# Mutations in a minibinder against an actinomycete hemerythrin HHE cation binding domain-containing protein

The target is a hemerythrin HHE cation binding domain-containing protein from Actinomycetota.

Target sequence: MGEGRTLIMVHKHLRQELRQIRDAVDEVAAGRRPAEDARSLISHMTIRQNYWTLGGFCASYCRVLTLHHSLEDQVFPGLAGHEPALGPVIEKLSREHEVIADVITGLDTALTRLLSDETGFDDVRDQVALLDRLLTSHLDYEESQLVEPLGRLGY

Starting minibinder sequence: DSRRRLVRFLELLVDAAREMIEDIIRYAPRAPGPPSPEDIEAAIRNVLEALIGELEYALEIFLDEERRQ

Here is the predicted structure of the unmutated complex.
């Protein structure tokens, strides 16, 4: 019996990874390194290595998020075929995917700059904060609108 | 139609995986000394778990759509 559980599980993963990225950004910004936090690659590196490792986490997350939205863009129009009232919701979600893609592009630019100029960290931090705000709102809206319909279709 | 959409998703997944491998290489620490085995393992694990999650989601949806057709 599907009640949109797969959507919620994937979104839980996306939220958890974003939280880890936010925490890592905050640690780098503060100059802190939790000595005993085995879950953080940042905690065992110099400040310079932390910038490079943070870039890897952010880039990987951006790839996964882009893939996730690509899947939804392939799938969600079918929902409108079964429940036409969802058409406006799905259109709004697609527009939000485009806005998030723009933020990802900005983050990719900041990460590329960070590879050669450590002053790019502030841009990375700003783009992560923006992504966090936009993605959290987006995921909340998507779940509020689609979990029940997906459950009716057996997802 | 459903088969075409699944093929396109798999192409995107392969591209994403390829880019994520390049990101691991690009962003690997360049300071003296290698990253720890634990750091490398964690990075690989996170990539694989994310890709598996999206693939499972896609398979569930597309296989269900094929069954309905």
């Amino acid at each position: 019996m599907g009640e949109g559980r797969t959507l919620i599980m994937v979104h839980k993963h996306l939220r958890q990874e974003l939280r880890q990225i936010r925490d890592a950004v905050d640690e780098v910004a503060a100059g802190r390194r939790p000595a005993e936090d085995a879950r953080s690659l940042i905690s065992h590196m110099t400040i310079r290595q932390n910038y490079w490792t943070l870039g890897g986490f952010c880039a990987s997350y951006c790839r996964v998020l882009t893939l996730h939205h690509s899947l939804e863009d392939q799938v969600f129009p079918g929902l409108a075929g079964h429940e036409p009232a969802l058409g406006p919701v799905i259109e709004k979600l697609s527009r939000e995917h485009e806005v998030i893609a723009d933020v990802i592009t900005g983050l990719d630019t900041a990460l590329t700059r960070l590879l050669s100029d450590e002053t790019g960290f502030d841009d990375v931090r700003d783009q992560v904060a923006l992504l966090d705000r936009l993605l959290t709102s987006h995921l909340d809206y998507e779940e509020s609108q689609l979990v029940e319909p997906l459950g009716r279709l057996g997802y | 139609d459903s088969r075409r959409r699944l093929v396109r998703f798999l192409e995107l997944l392969v591209d994403a995986a390829r880019e994520m491998i390049e990101d691991i290489i690009r962003y690997a620490p360049r300071a003296p000394g290698p990253p720890s085995p634990e750091d490398i393992e964690a990075a690989i694990r996170n990539v694989l778990e994310a890709l598996i999650g999206e693939l499972e989601y896609a398979l569930e949806i597309f296989l269900d759509e094929e069954r309905r057709q």

All structures and effects on binding described here are computed, and none has been measured.

## Round 1: D23M, Y27L and P29R

With D23M, Y27L and P29R in helix 1 of the binder, predicted binding is weaker, and the starting design remains the current lead. In that design, Asp23 forms a salt bridge with the target's Arg63 and rests against its Ala59. The binder's Tyr27 lies across target residues Trp52, Gly55, Gly56, Ala59 and Leu115, while Pro29 has no stable partner.

The mutant cannot be placed reliably on the target, so its contacts are unknown. Losing a charge pair and a broad aromatic surface together could be costly, but the three effects cannot be separated.

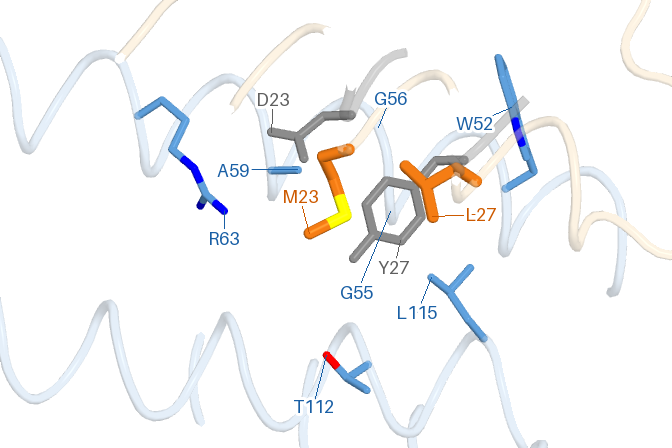
Y27L and D23M near target residues Trp52, Ala59, Arg63 and Leu115, with old side chains in gray, new ones in orange and target residues in blue. Dashes in these pictures mark polar contacts in a single prediction; the discussion ignores those that don't recur across predictions.

## Round 2: D64I

D64I, in helix 2, is expected to help and gives a new current lead. The binder's Asp64 lies against Tyr155, the target's last residue, whereas isoleucine settles against neighboring Gly154. Elsewhere, the binder's Tyr57 gains packing and a hydrogen bond with the target's Glu72. A nonpolar side chain may suit this end of the target because a carboxylate without a charged partner is costly to shield from water.

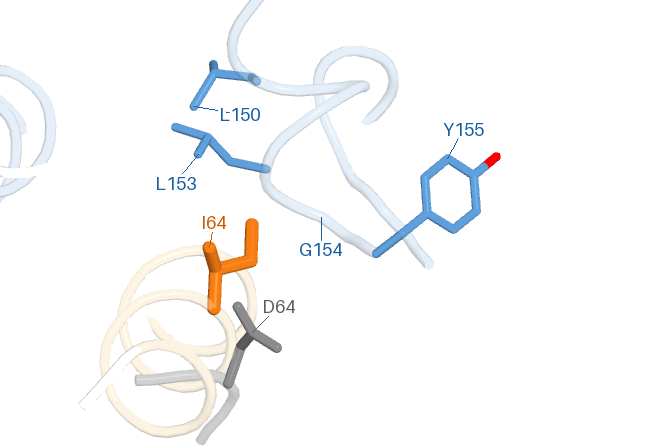
D64I beside target residues Leu150, Leu153, Gly154 and Tyr155.

## Round 3: R26Q and P35A

R26Q and P35A together leave predicted affinity about the same and are not kept. Glutamine removes the positive charge that the binder's Arg26 holds near the target's Arg63, but finds no lasting contact of its own. In the binder's loop, Pro35 presses on the target's Trp52, which alanine only grazes. Binder residues Ala16 and Tyr27 also lose contact with the target's Leu67 and Ala59, respectively. Reduced repulsion may offset poorer packing, or neither may matter much.

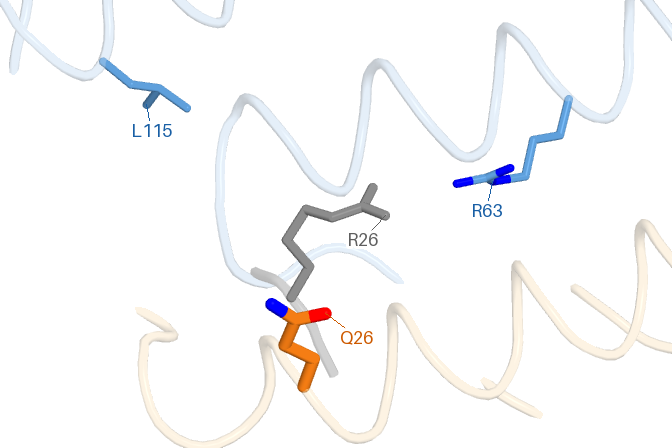
R26Q with target residues Arg63 and Leu115.

## Round 4: L12F

L12F is predicted to be harmless but brings no gain, so the current lead stands. In helix 1, the binder's Leu12 only brushes the target's Leu67 and Ser70, while phenylalanine reaches far enough to rest on Ser70 and Gln74. Both are polar, which may explain why covering them with a hydrophobic ring earns nothing.

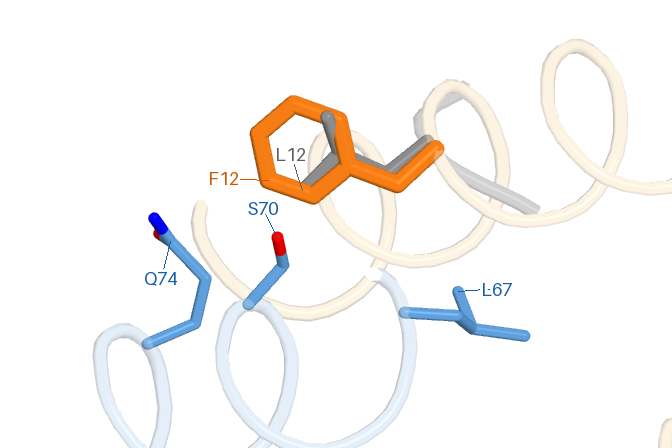
L12F near target residues Leu67, Ser70 and Gln74.

## Round 5: L12D and Y57N

A binder carrying L12D and Y57N is less likely to bind, by the model, and is discarded. Leu12 is peripheral, but Tyr57 in helix 2 fits among target residues Thr6, Leu7, Val10, His68, Leu71 and Glu72, hydrogen bonding to the last. No dependable arrangement emerges for the mutant complex. Asparagine is too small and polar to fill the space of a tyrosine ring, making Y57N the likelier cause, although the new charge at position 12 could contribute.

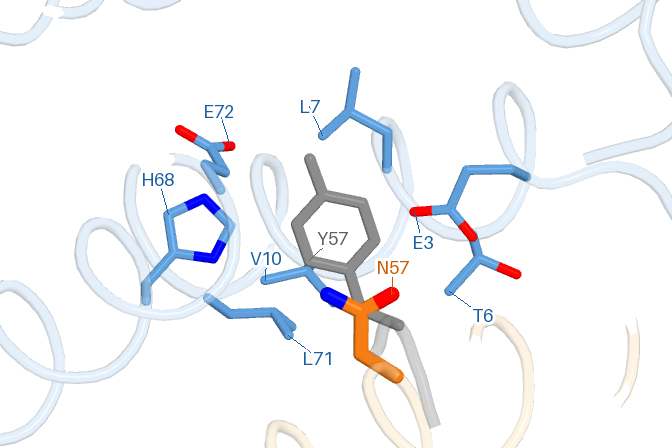
Y57N among target residues Thr6, Leu7, Val10, His68, Leu71 and Glu72.

## Round 6: E19M

Predicted binding is essentially unchanged by E19M, which is not adopted. Glu19, in the binder's helix 1, both lies along the target's Arg63 and forms a salt bridge with it. Methionine preserves the packing without the charge. This particular salt bridge therefore appears dispensable, perhaps because a charge pair near solvent adds little over nonpolar contact with the arginine's long side chain.

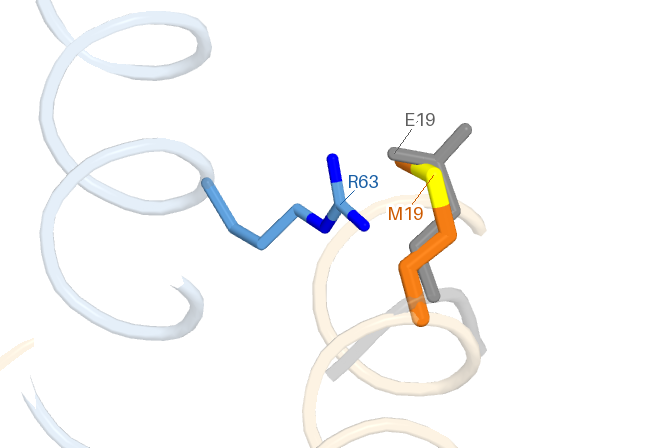
E19M next to the target's Arg63.

## Round 7: A50S and E60R

The helix 2 mutations A50S and E60R are expected neither to help nor to hurt, and the current lead is retained. Serine keeps the contact that Ala50 makes with the target's Val64 and adds a hydrogen bond to its Glu17. Arginine, like Glu60, hydrogen bonds to the target's Thr6, and also leans against it. Meanwhile, the binder loses the packing of Ala16 on the target's Leu67 and of Tyr57 on its Glu72. Since threonine can donate or accept a hydrogen bond, either charge at position 60 may be workable.

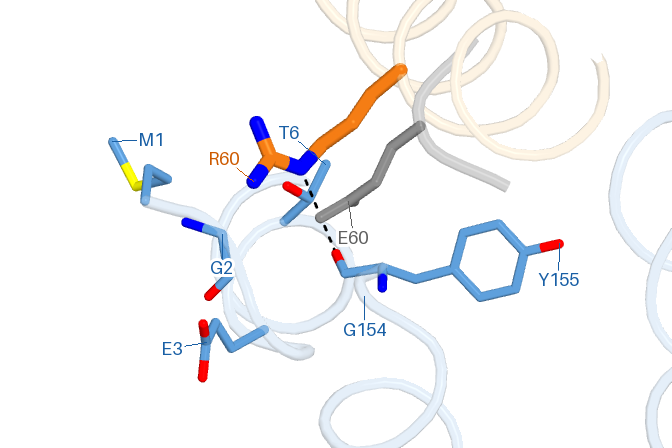
E60R with target residues Gly2, Glu3, Thr6 and Tyr155.

## Round 8: Y27L and G33V

Combining Y27L with G33V makes predicted binding stronger, and this design becomes the current lead. The binder's Tyr27 covers the target patch around Gly55 and Gly56, and its backbone hydrogen bonds to the target's Trp52. Leucine retains only a glancing contact with Trp52. In the loop, however, Val33 packs against the target's Gln49 and makes a backbone hydrogen bond to it, where glycine had no steady contact. The binder's Pro32 also comes to rest on Trp52.

Along helix 1, Ala16 and Asp23 lose their packing on the target's Leu67 and Ala59, and Arg26 no longer sits near the like charge of its Arg63. The grip appears to shift toward the loop, which valine may stiffen. Neither mutation is tested alone, but Y27L, also present in round 1, is evidently tolerable in this setting.

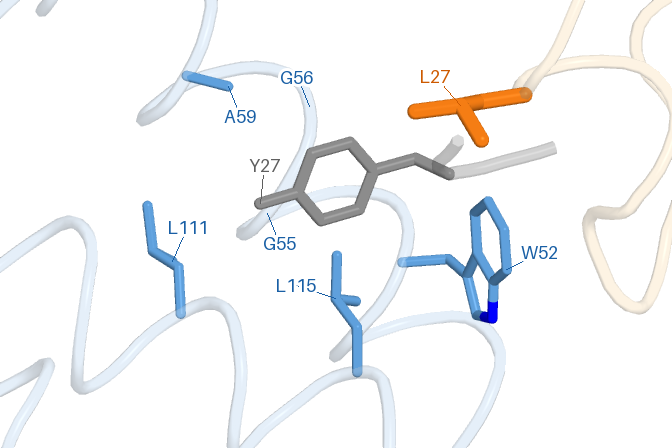
Y27L near target residues Trp52, Gly55, Gly56, Ala59 and Leu115.

## Round 9: E65L

Predicted affinity is higher with E65L, which joins the current lead. Near the end of helix 2, the binder's Glu65 scarcely reaches the target's His82. Leucine instead lies against target residues Val75, Gly78 and Leu79. Glycine leaves room between the two hydrophobic side chains, and the gain probably comes from covering this nonpolar hollow, which offers a glutamate little.

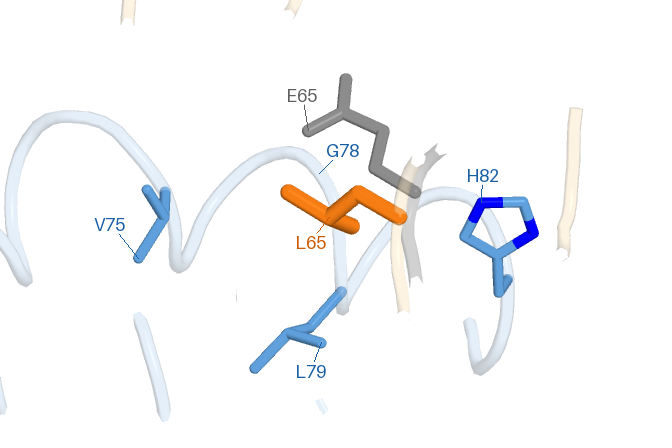
E65L with target residues Val75, Gly78, Leu79 and His82.

## Round 10: L12Q, I21T and E54Q

With L12Q, I21T and E54Q, the binder is more likely to bind, by the model, and all three pass into the current lead. Gln12 hydrogen bonds to the target's Ser70 and Gln74, which leucine hardly meets. Position 21 has no consistent target contact as either isoleucine or threonine. In helix 2, Gln54 keeps the packing and hydrogen bond that Glu54 makes with the target's His68, but gives up contact with its Val10. The binder's Glu60 also gains a hydrogen bond to the backbone of the target's Gly2.

An amide at position 12 plausibly matches its polar neighbors better than phenylalanine does, and a neutral residue 54 may be easier to bury. The benefit can nevertheless be assigned only to the set.

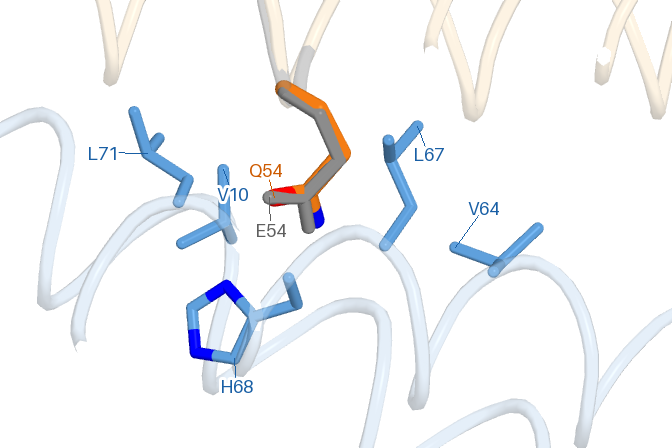
E54Q among target residues Val10, Val64, Leu67, His68 and Leu71.

## Round 11: R68N

R68N makes little difference to predicted affinity and is left out. At the binder's C-terminal end, Arg68 rests on the target's His82 and Leu153 and hydrogen bonds to the backbone of its Arg152 and Leu153. Asparagine keeps both interactions with Leu153 and bonds to His82 through its own backbone.

Nearby contacts rearrange. Binder residues Glu60 and Ile61 gain packing on the target's Tyr155, and Ile61 also on its Leu150. Glu60, Leu65 and Arg67 lose their links to the target's Gly2, Gly78 and Gly154, respectively. These exchanges seem to balance.

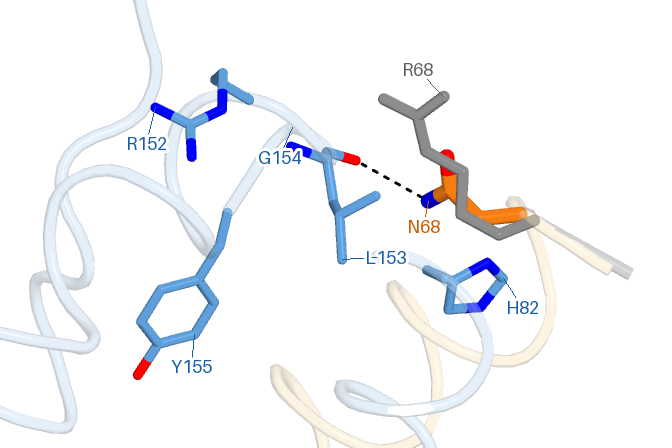
R68N beside target residues His82, Arg152, Leu153 and Gly154.

## Round 12: M20L

The model treats M20L as harmless, with no advantage over the current lead. From helix 1, the binder's Met20 spans target residues Ser60, Arg63 and Val64. The shorter leucine keeps Ser60 and Arg63 but misses Val64, and the binder's Glu60 loses its bond to the target's Gly2. Either hydrophobic side chain appears adequate here.

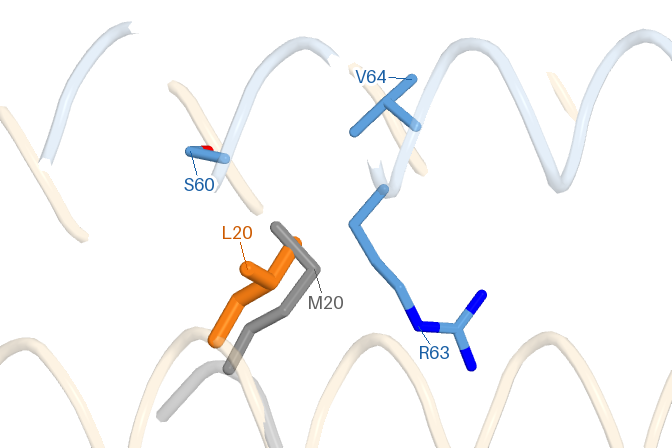
M20L with target residues Ser60, Arg63 and Val64.

## Round 13: E60F

On its own, E60F is predicted to be harmful and is rejected. The binder's Glu60 lies against the target's Gly2 and Thr6, hydrogen bonding to both backbones and to the threonine side chain. Phenylalanine only packs against Thr6, and the binder's Met20 loses contact with the target's Val64. In this setting, the ring apparently finds too little nonpolar surface to repay the lost hydrogen bonds.

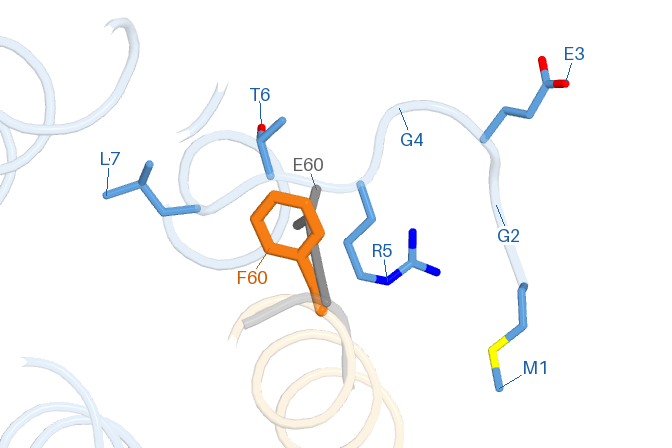
E60F near target residues Gly2, Glu3, Thr6 and Leu7.

## Round 14: L51Q

Predicted binding is much weaker with L51Q, so Leu51 stays. Leucine and glutamine at this helix 2 position both make only marginal contact with the target's Leu67. Elsewhere, the binder's Gln54 gains contact with Leu67, while Glu60 loses its bond to the target's Gly2 and moves against the like-charged Glu3. These shifts do not account for so large a drop. One possibility is that Leu51 helps hold the binder's own helices together, a role a polar residue would fill poorly.

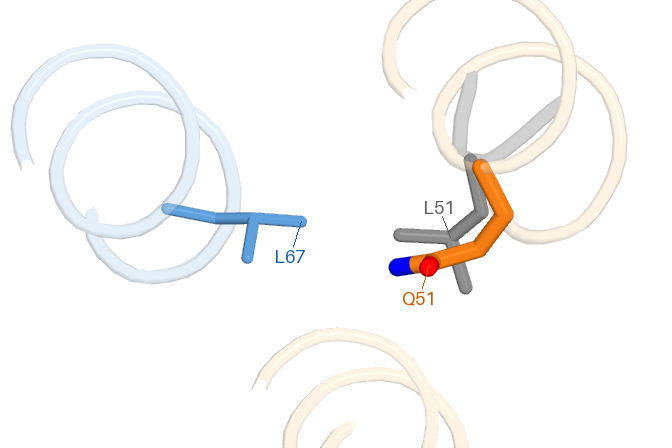
L51Q next to the target's Leu67.

## Round 15: L13W, E60R and F62V

L13W, E60R and F62V together are expected to hurt badly, and none is carried forward. Tryptophan in helix 1, like Leu13, only skims the target's Leu67, and valine in helix 2, like Phe62, contacts its Val75. Arg60 abandons the target's Gly2 and Thr6 for Tyr155. Binder residues Arg67 and Arg68 lose hydrogen bonds to the backbone of the target's Gly154 and Arg152, respectively.

Since E60R is tolerated in round 7, it is hard to blame alone. The large size changes at positions 13 and 62 may disturb packing between the binder's helices, though neither is isolated.

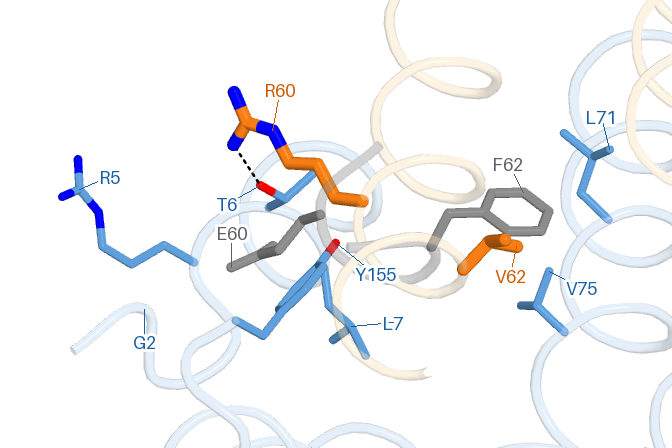
E60R and F62V with target residues Gly2, Thr6, Leu71, Val75 and Tyr155.

## Round 16: E60F and I61L

When E60F is paired with I61L, predicted affinity is level with that of the current lead, which stays in place. Phe60 again lacks the glutamate's hydrogen bonds, but now packs against target residues Glu3, Thr6 and Leu150. Where the binder's Ile61 meets the target's Val75, leucine also reaches Leu71 and Phe76, and the binder's Phe62 gains contact with Leu71. Comparison with round 13 suggests that I61L offsets the cost of E60F through fuller hydrophobic packing. Whether it would help alongside Glu60 is untested.

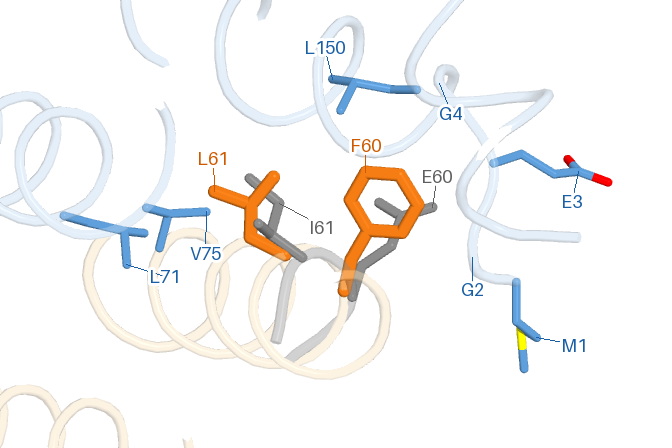
E60F and I61L with target residues Glu3, Leu71, Val75 and Leu150.

## Round 17: A43Q and G53I

The helix 2 pair A43Q and G53I is predicted to be helpful and is adopted. Neither alanine nor glutamine at position 43 engages the target consistently. Gly53 comes only just within reach of the target's Val10, whereas isoleucine packs against Val10 and His13. The gain arises even though the binder's Glu60 trades its bond to the target's Gly2 for contact with the like-charged Glu3. Filling the gap left by glycine is the more plausible explanation, but an indirect contribution from A43Q cannot be excluded.

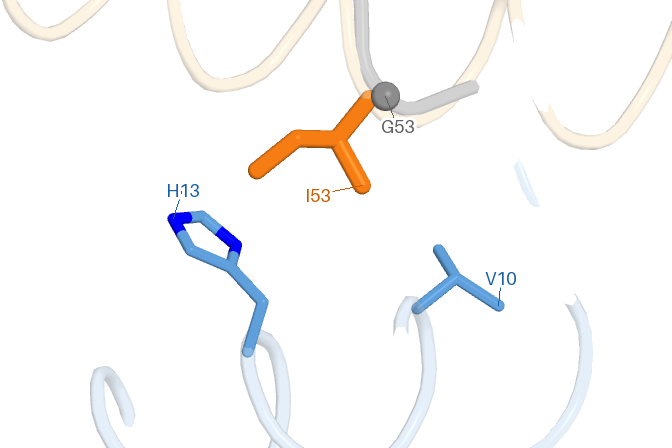
G53I beside target residues Val10 and His13.

## What the predictions favor against this target

The best design comes from round 17 and carries L12Q, I21T, Y27L, G33V, A43Q, G53I, E54Q, D64I and E65L. Its predicted binding is far stronger than that of the starting design, and its interface is modelled with confidence.

Final sequence: DSRRRLVRFLEQLVDAAREMTEDIIRLAPRAPVPPSPEDIEAQIRNVLEALIIQLEYALEIFLILERRQ

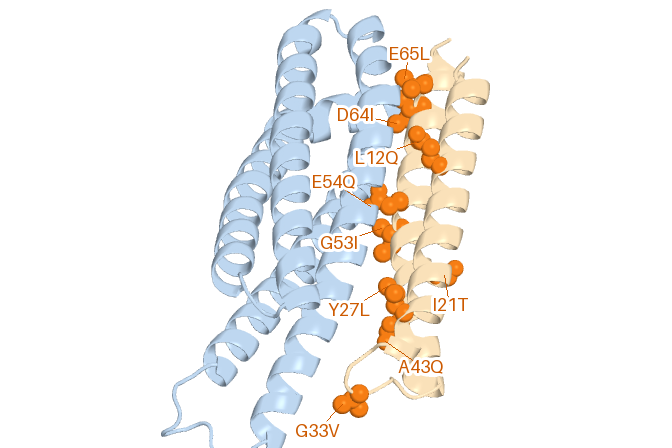
The final complex, with the target in pale blue, the binder in pale orange and side chains that differ from the start as orange spheres.

The predictions favor hydrophobic coverage of the target's Val10, Val64, Leu67, Leu71 and Val75. The binder's Tyr57 is central, combining a large ring with a hydrogen bond to the target's Glu72, and is supported by Phe9, Leu13, Met20, Ile53, Ile61 and Phe62. The clearest single gains come from branched nonpolar residues at binder positions 64 and 65, facing the target's C-terminus and its hollow around Gly78. At the other end of the interface, the favored designs set Pro32 and Val33 of the loop against the target's Trp52 and Gln49.

Polar target residues appear to suit hydrogen bonding partners, with glutamine at binder position 12 for Ser70 and Gln74, glutamine at 54 for His68, and glutamate at 60 for Thr6. Both glutamines, however, are supported only as part of a set. Binder positions 19, 20 and 68 each tolerate the alternative tried.

The predictions argue against phenylalanine at binder position 60 without compensating packing and, most strongly among single mutations, against glutamine in place of Leu51, despite how little that residue touches the target. Combinations that remove Tyr57, alter Asp23, Tyr27 and Pro29 together, or sharply resize Leu13 and Phe62 are also disfavored.